# Shaping a minibinder against Zinc finger BED domain-containing protein 5

The target is Zinc finger BED domain-containing protein 5 from Trichinella, possibly a single domain of it.

Target sequence: MASADAKKKCRQYSQEYLKFGFIPSFSNETMPMCLLCQKVFTNDAMKPSKMKDHLERVHPDKKNKDVDAWYC

Starting binder: SRKERILRSFYEDLRRVLTEVSSHDERMRLMREIAEEIRSRFSEREMKRLAREASPRMRMIIDILILLGRLMLPPPQ

This is the structural model for those sequences.
């Protein structure tokens, strides 16, 4: 019988991270991954400012395409 | 639901591409193919409706698939 409580250690993924192109990584859902380049960030770096900075620096041509139309 | 099972299957296809395919160019091509297959079966409006009504876990899956389409494909007509 697996312990359900032992698996919860992390911040929950937030839908707002989609607008920066980040999803939960498949190897560790507590670490977000940029879908465009597959760079994985630590859970401690799962912050809007860190994700926005990555998108603006590394993927400037993908910034702010009509992604927020999908959030509604 | 049946539509949620289909979408979960697409999500599993995405997972395999991103974890098992080592070439970046091949990953991008396969991701585009998955996005095209999803769009052939579901409209954007339908996916948004399904996401709004889904459990939190399934909503995350659907939202990721919506993002995949927006990143890999031109806007739908």
């Amino acid at each position: 019988m697996a312990s359900a409580d032992a698996k919860k250690k992390c911040r929950q993924y937030s839908q707002e991270y989609l607008k920066f192109g980040f999803i939960p990584s498949f190897s560790n859902e507590t670490m977000p991954m940029c879908l465009l380049c597959q760079k994985v960030f630590t859970n401690d770096a799962m912050k809007p400012s860190k994700m926005k900075d990555h998108l603006e620096r590394v993927h400037p041509d993908k910034k702010n395409k009509d992604v927020d139309a999908w959030y509604c | 639901s049946r539509k949620e099972r289909i979408l979960r299957s697409f999500y599993e296809d995405l997972r395999r591409v991103l974890t098992e395919v080592s070439s970046h160019d091949e990953r991008m091509r396969l991701m585009r193919e998955i996005a095209e297959e999803i769009r052939s079966r579901f409209s954007e409006r339908e996916m948004k409706r399904l996401a709004r009504e889904a459990s939190p876990r399934m909503r995350m899956i659907i939202d990721i698939l919506i993002l995949l389409g927006r990143l890999m494909l031109p806007p739908p007509q």

All structures and outcomes here are computed predictions, unconfirmed by experiment.

## The binder's first two helices and target F26, L35 and Q38

What happens when R15F puts an aromatic ring on the binder's first helix?

Prediction: Computed binding goes down. R15 rests against target F26, and with phenylalanine there the binder cannot be placed reliably. Two neighbouring rings need not pair well. The starting binder remains the working design.

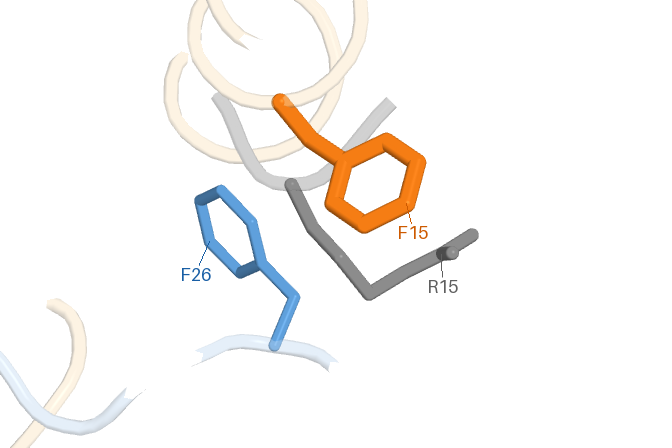
R15F beside target F26, with the old side chain gray, the new one orange and the target blue. Each close-up shows one of several predicted models, with close polar atoms joined by dashes; the discussion ignores those that don't recur across predictions.

How do L14F, H24L and R27Y fare together?

Prediction: Predicted affinity falls sharply, and no dependable pose emerges. Binder L14 and H24 only graze the target, whereas R27 hydrogen-bonds to target Q38. Losing that bond may matter, but the edits' effects cannot be separated.

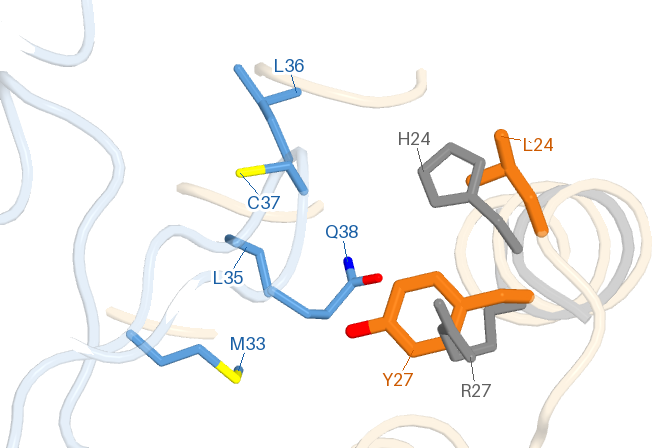
R27Y and H24L, laid onto the earlier pose, near target L36, C37 and Q38.

What does M31I do on the second helix?

Prediction: Computed binding goes down. Methionine lies against target L35, while isoleucine merely brushes target Q38. The shorter, branched side chain probably lacks the reach.

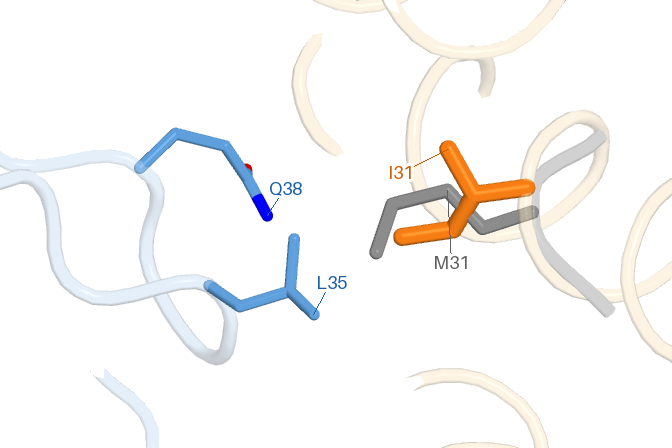
M31I with target L35 and Q38.

And L18Y, back on the first helix?

Prediction: Predicted affinity holds level. Tyrosine keeps leucine's contacts with target F26 and Q38 and adds target M33, while binder T19 leaves F26. A ring seems to fit without helping, so the working design stays as it is.

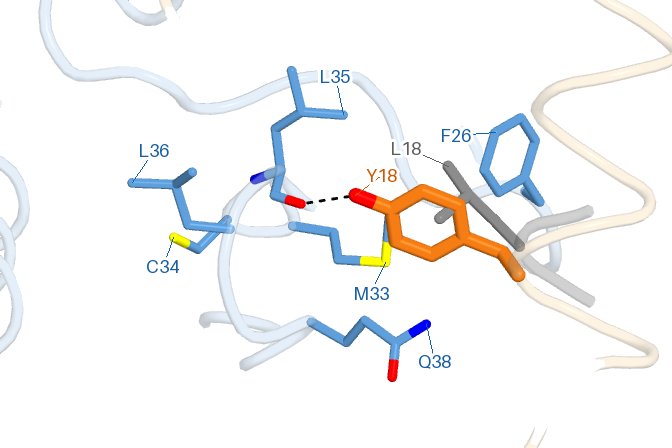
L18Y among target F26, M33 and Q38.

## The fourth helix and its neighbours

Suppose a candidate carries Y11A and L67S: what follows?

Prediction: Computed binding goes down, and the pose changes. Binder position 11 moves from target F26 to W70. Binder L67 covers target L18, G21 and L35, but serine keeps only L35, hydrogen-bonding to its backbone. Lost nonpolar surface at either position could be responsible.

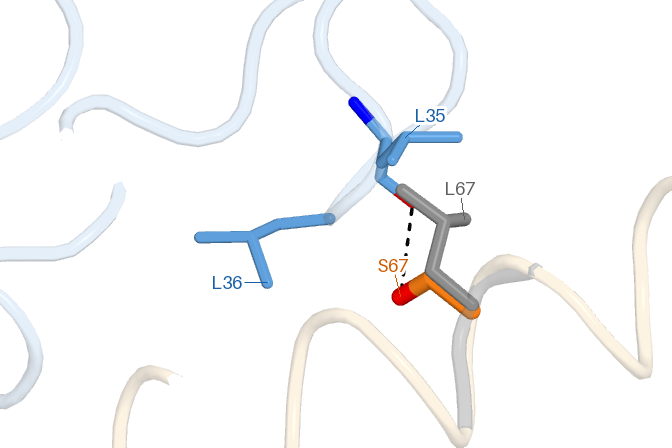
L67S near target L35 and L36, with the old binder laid onto the new pose.

What comes of introducing rings with M60W, I66F and R70H?

Prediction: Predicted affinity hardly moves, and the edits are set aside. Tryptophan keeps methionine's contacts with target Y13 and P24 and adds Q15, L18 and I23. Binder F66 newly meets target W70, and H70 touches it as arginine did. Binder R27 loses its hydrogen bond to target Q38, perhaps offsetting the extra packing.

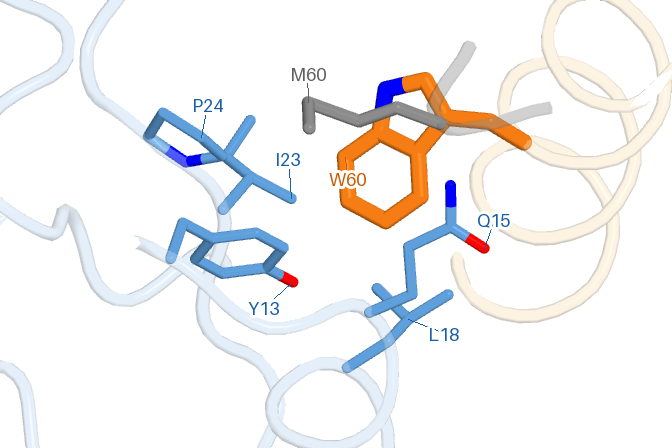
M60W among target Y13, Q15, L18, I23 and P24.

How does the binder respond to L14A, L68R and M72I?

Prediction: Computed binding goes down steeply, leaving no trustworthy pose. None of the original residues has much target contact, though binder L68 skims target L35. A charge beside that leucine could be costly, or the edits may disturb the binder's own fold.

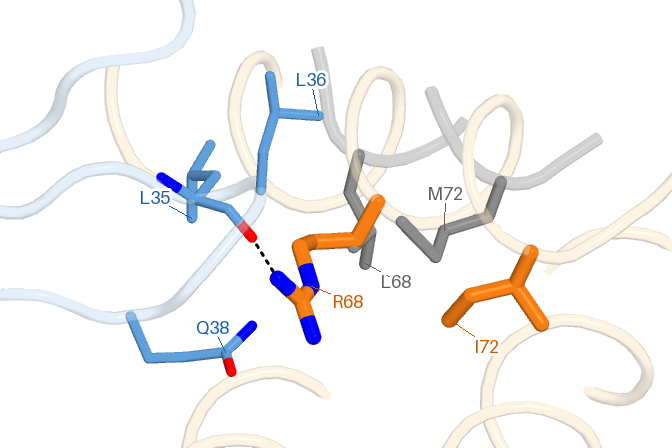
L68R and M72I near target L35, L36 and Q38.

What about M60R alone?

Prediction: Predicted affinity is essentially unchanged. Arginine retains target P24, gives up target Y13 and forms a salt bridge with target E29. The trade appears even, and methionine stays.

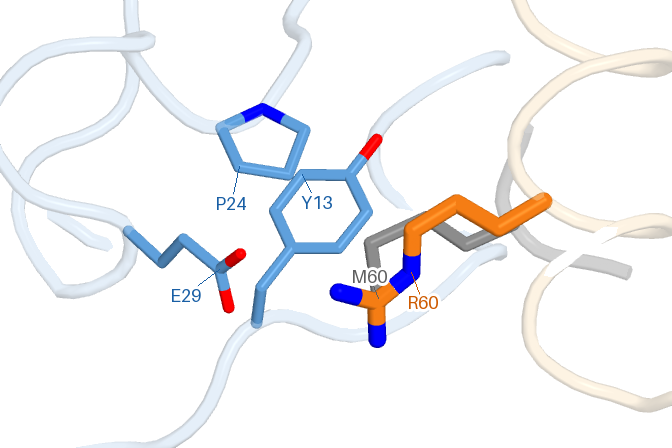
M60R with target Y13, P24 and E29.

One helical turn along, what does I64K do?

Prediction: Predicted affinity falls a long way. Isoleucine sits against target I23, and the lysine candidate has no reliable placement. The likely cost is burying a charge against a nonpolar side chain.

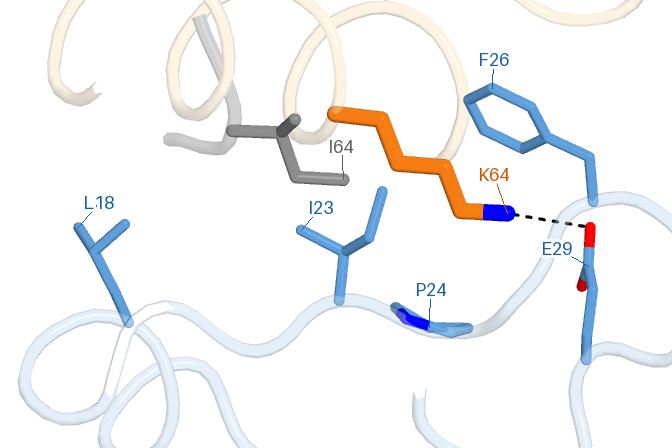
I64K near target L18, I23 and P24.

## The rim at target W70 and the surface around L35

Where do H24Y, E44L and K48I lead?

Prediction: Computed binding stays about level, so none is kept. Binder position 24 still only grazes target L36 and C37. Leucine at 44 settles against target W70, which glutamate only brushed, and position 48 loses its faint touch on target C72.

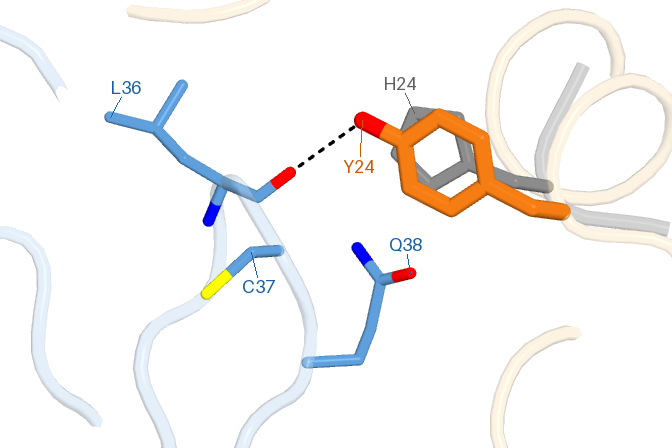
H24Y beside target L36, C37 and Q38.

What results from combining L18V, D63N and R70F?

Prediction: Predicted affinity rises, and this becomes the working design. Valine keeps target F26 and Q38 and adds M33. Asparagine stays against target L18 without aspartate's hydrogen bond to target Q15, and position 70 leaves target W70. Binder L14, L68 and M72 close onto target L35 as L71 withdraws. That repacking may explain the gain, though no single edit can claim it.

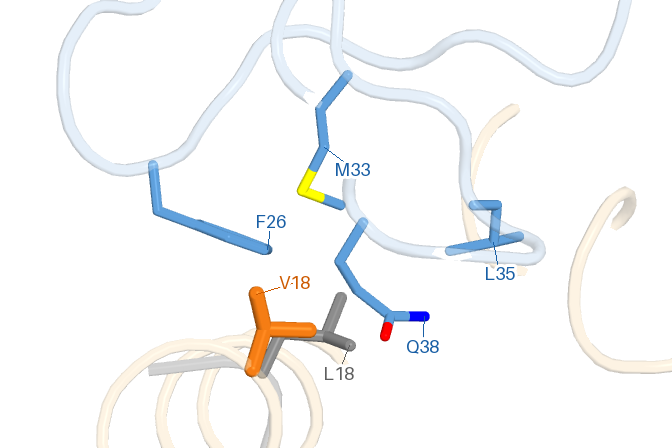
L18V with target F26, M33, L35 and Q38.

How do R27Y, M31Y and L68F affect this arrangement?

Prediction: Computed binding goes down heavily. Binder position 27 trades its hydrogen bond with target Q38 for one to the backbone of target L35. Binder Y31 now only skims L35, while F68 and L14 lose it. The rings together seem to spoil a fit made by aliphatic chains.

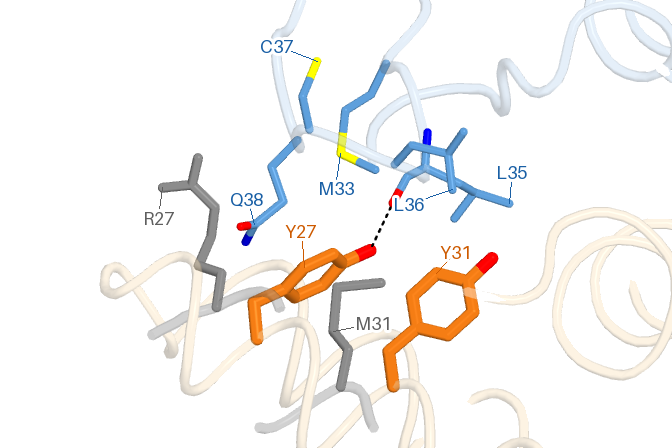
R27Y and M31Y near target L35 and Q38.

What if the edits are R15L and L71M?

Prediction: Predicted affinity falls greatly, with no credible pose. In the working design, binder R15 touches target F26 and binder L71 touches target V67. The earlier R15F result casts suspicion on losing arginine, but either edit could contribute.

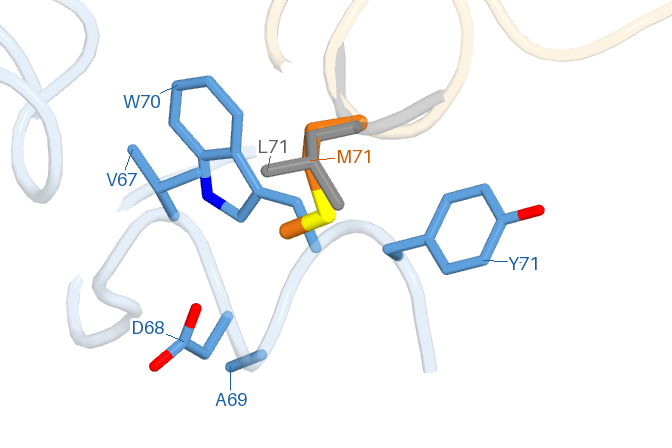
L71M, laid onto the earlier pose, near target V67, W70 and Y71.

And a candidate with L14Y, R15F and L71R?

Prediction: Computed binding goes far down, and the binder again cannot be positioned with confidence. The edits replace binder L14 against target F26 and L35, remove R15 from F26, and put a charge where L71 meets target V67. Any of these might disrupt packing.

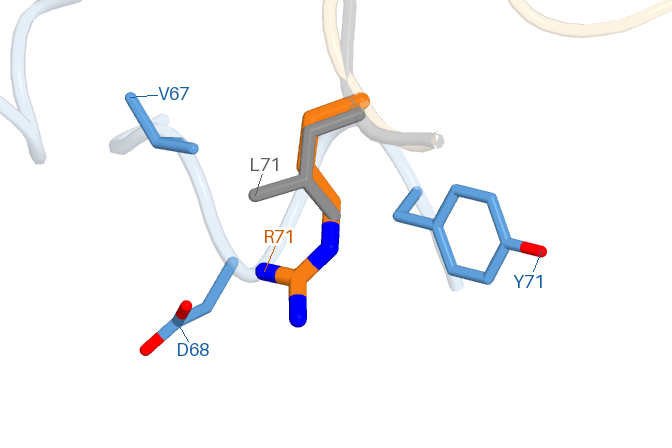
L71R, laid onto the earlier pose, near target V67, D68 and Y71.

## From target Q15 across L35 to Y71

What do M60Q, N63Y and F70R do together?

Prediction: Predicted affinity stays much the same, and the working design stands. Glutamine exchanges methionine's packing against target Y13, Q15 and P24 for a hydrogen bond to target S14. Tyrosine has less contact with target L18 than asparagine had, and arginine regains target W70.

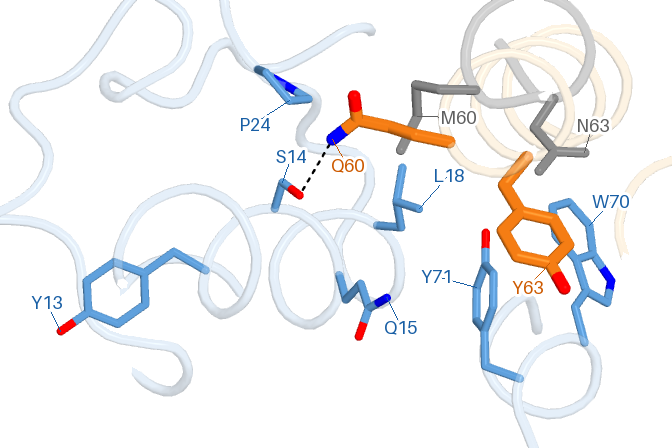
M60Q and N63Y near target Y13, S14, Q15 and L18.

What about just M60Q and F70R?

Prediction: Computed binding goes up, and both edits are carried forward. Glutamine only brushes target Y13 and P24. Arginine, unlike phenylalanine, lies against target W70 and hydrogen-bonds to the backbone of target D66, a plausible but unisolated source of the gain. Binder N63 now meets target Y71. The previous candidate differs only by N63Y, so tyrosine there appears to cancel the benefit.

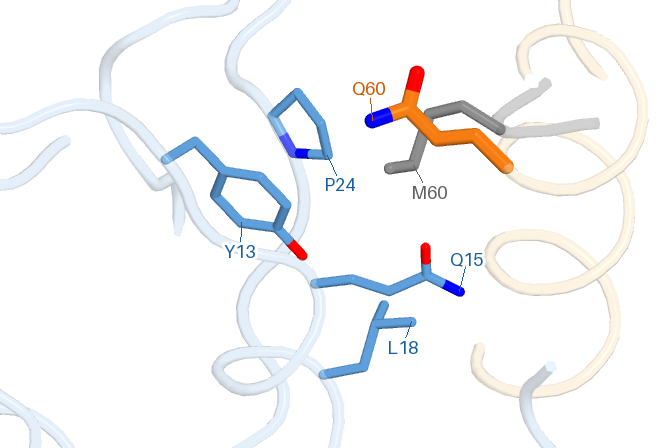
M60Q with target Y13, Q15, L18 and P24.

How do V18L, A51E and N63R compare with this working design?

Prediction: Computed binding shows no real change, and the edits are dropped. Binder position 18 loses target M33, position 51 loses target C72, and position 63 shifts from target Y71 to L18. New contacts elsewhere, including binder Q60 with target Q15, may compensate.

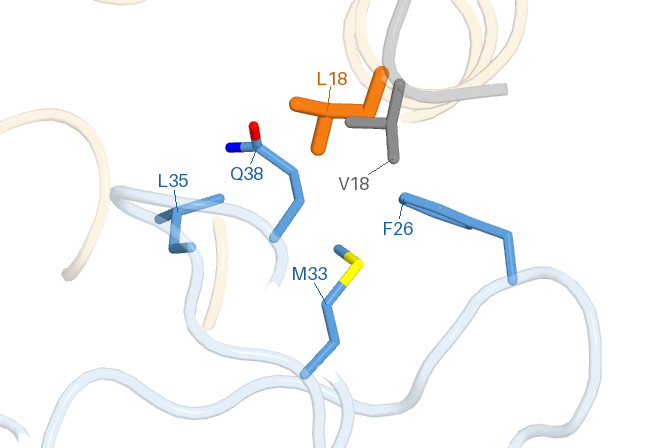
V18L among target F26, M33, L35 and Q38.

What does the larger side chain of L68W bring?

Prediction: Predicted affinity remains level, so leucine stays. Tryptophan only grazes target L35, where leucine sits snugly. New hydrogen bonds from binder N63 to target Q15 and from binder R70 to the backbone of target A69 may balance that.

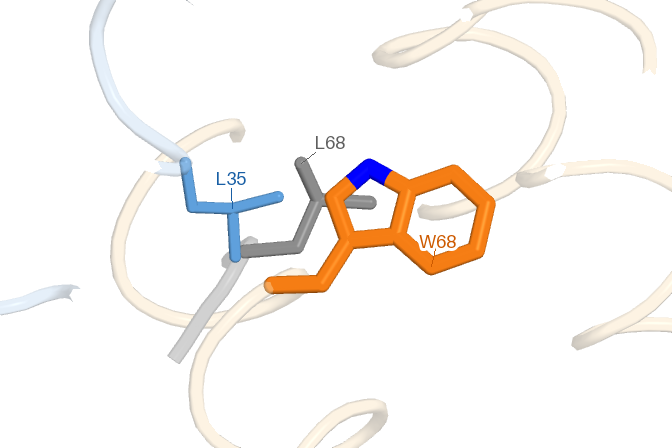
L68W beside target L35.

What happens when E44K reverses a charge on the third helix?

Prediction: Predicted affinity rises, and the edit is kept. Glutamate has no stable target contact, while lysine lies along target W70 and Y71 and hydrogen-bonds to the Y71 backbone. Its long chain probably suits the rings, and its amine donates a bond that the leucine tried earlier could not.

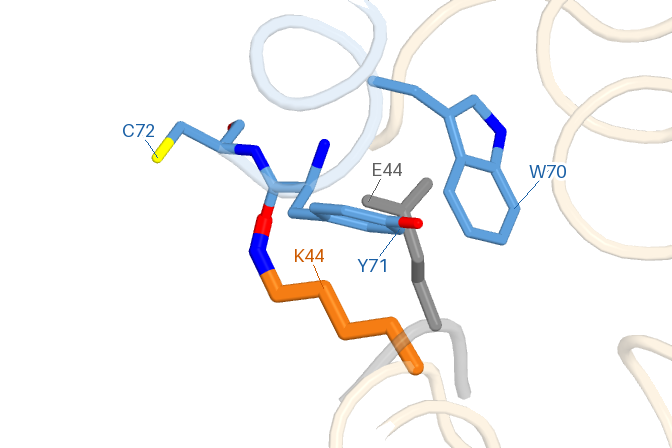
E44K with target W70, Y71 and C72.

## The whole interface

This last candidate is the best overall. It differs from the start by L18V, E44K, M60Q and D63N, with a confidently modelled interface and far higher predicted affinity.

Final binder: SRKERILRSFYEDLRRVVTEVSSHDERMRLMREIAEEIRSRFSKREMKRLAREASPRMRQIINILILLGRLMLPPPQ

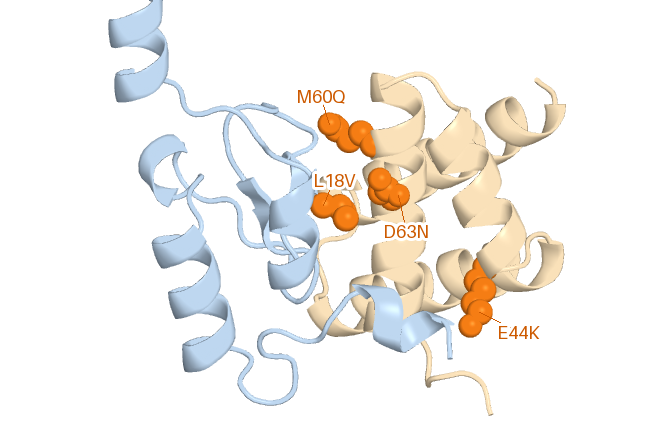
The final complex, with the target pale blue, the binder pale orange and side chains that differ from the start as orange spheres.

The predictions favor a largely nonpolar centre. Binder Y11, L14, R15 and V18 surround target F26. Position 18 tolerates several sizes, but every candidate lacking R15 fares worse. Aliphatic chains suit the rest of the centre, with binder I64 on target I23 and binder M31, L67, L68 and L71 around target L35.

At the edges, they favor polar side chains. Binder R27 hydrogen-bonds to target Q38 and binder N63 to target Q15, while position 60 accepts varied chemistry. Long, positively charged K44 and R70 on the binder both lie against target W70 and bond to nearby backbone.

They argue against lysine at binder position 64, isoleucine at 31, shrinking 11 and 67 together, and crowding several rings around target L35. Added contacts alone often leave computed binding unchanged.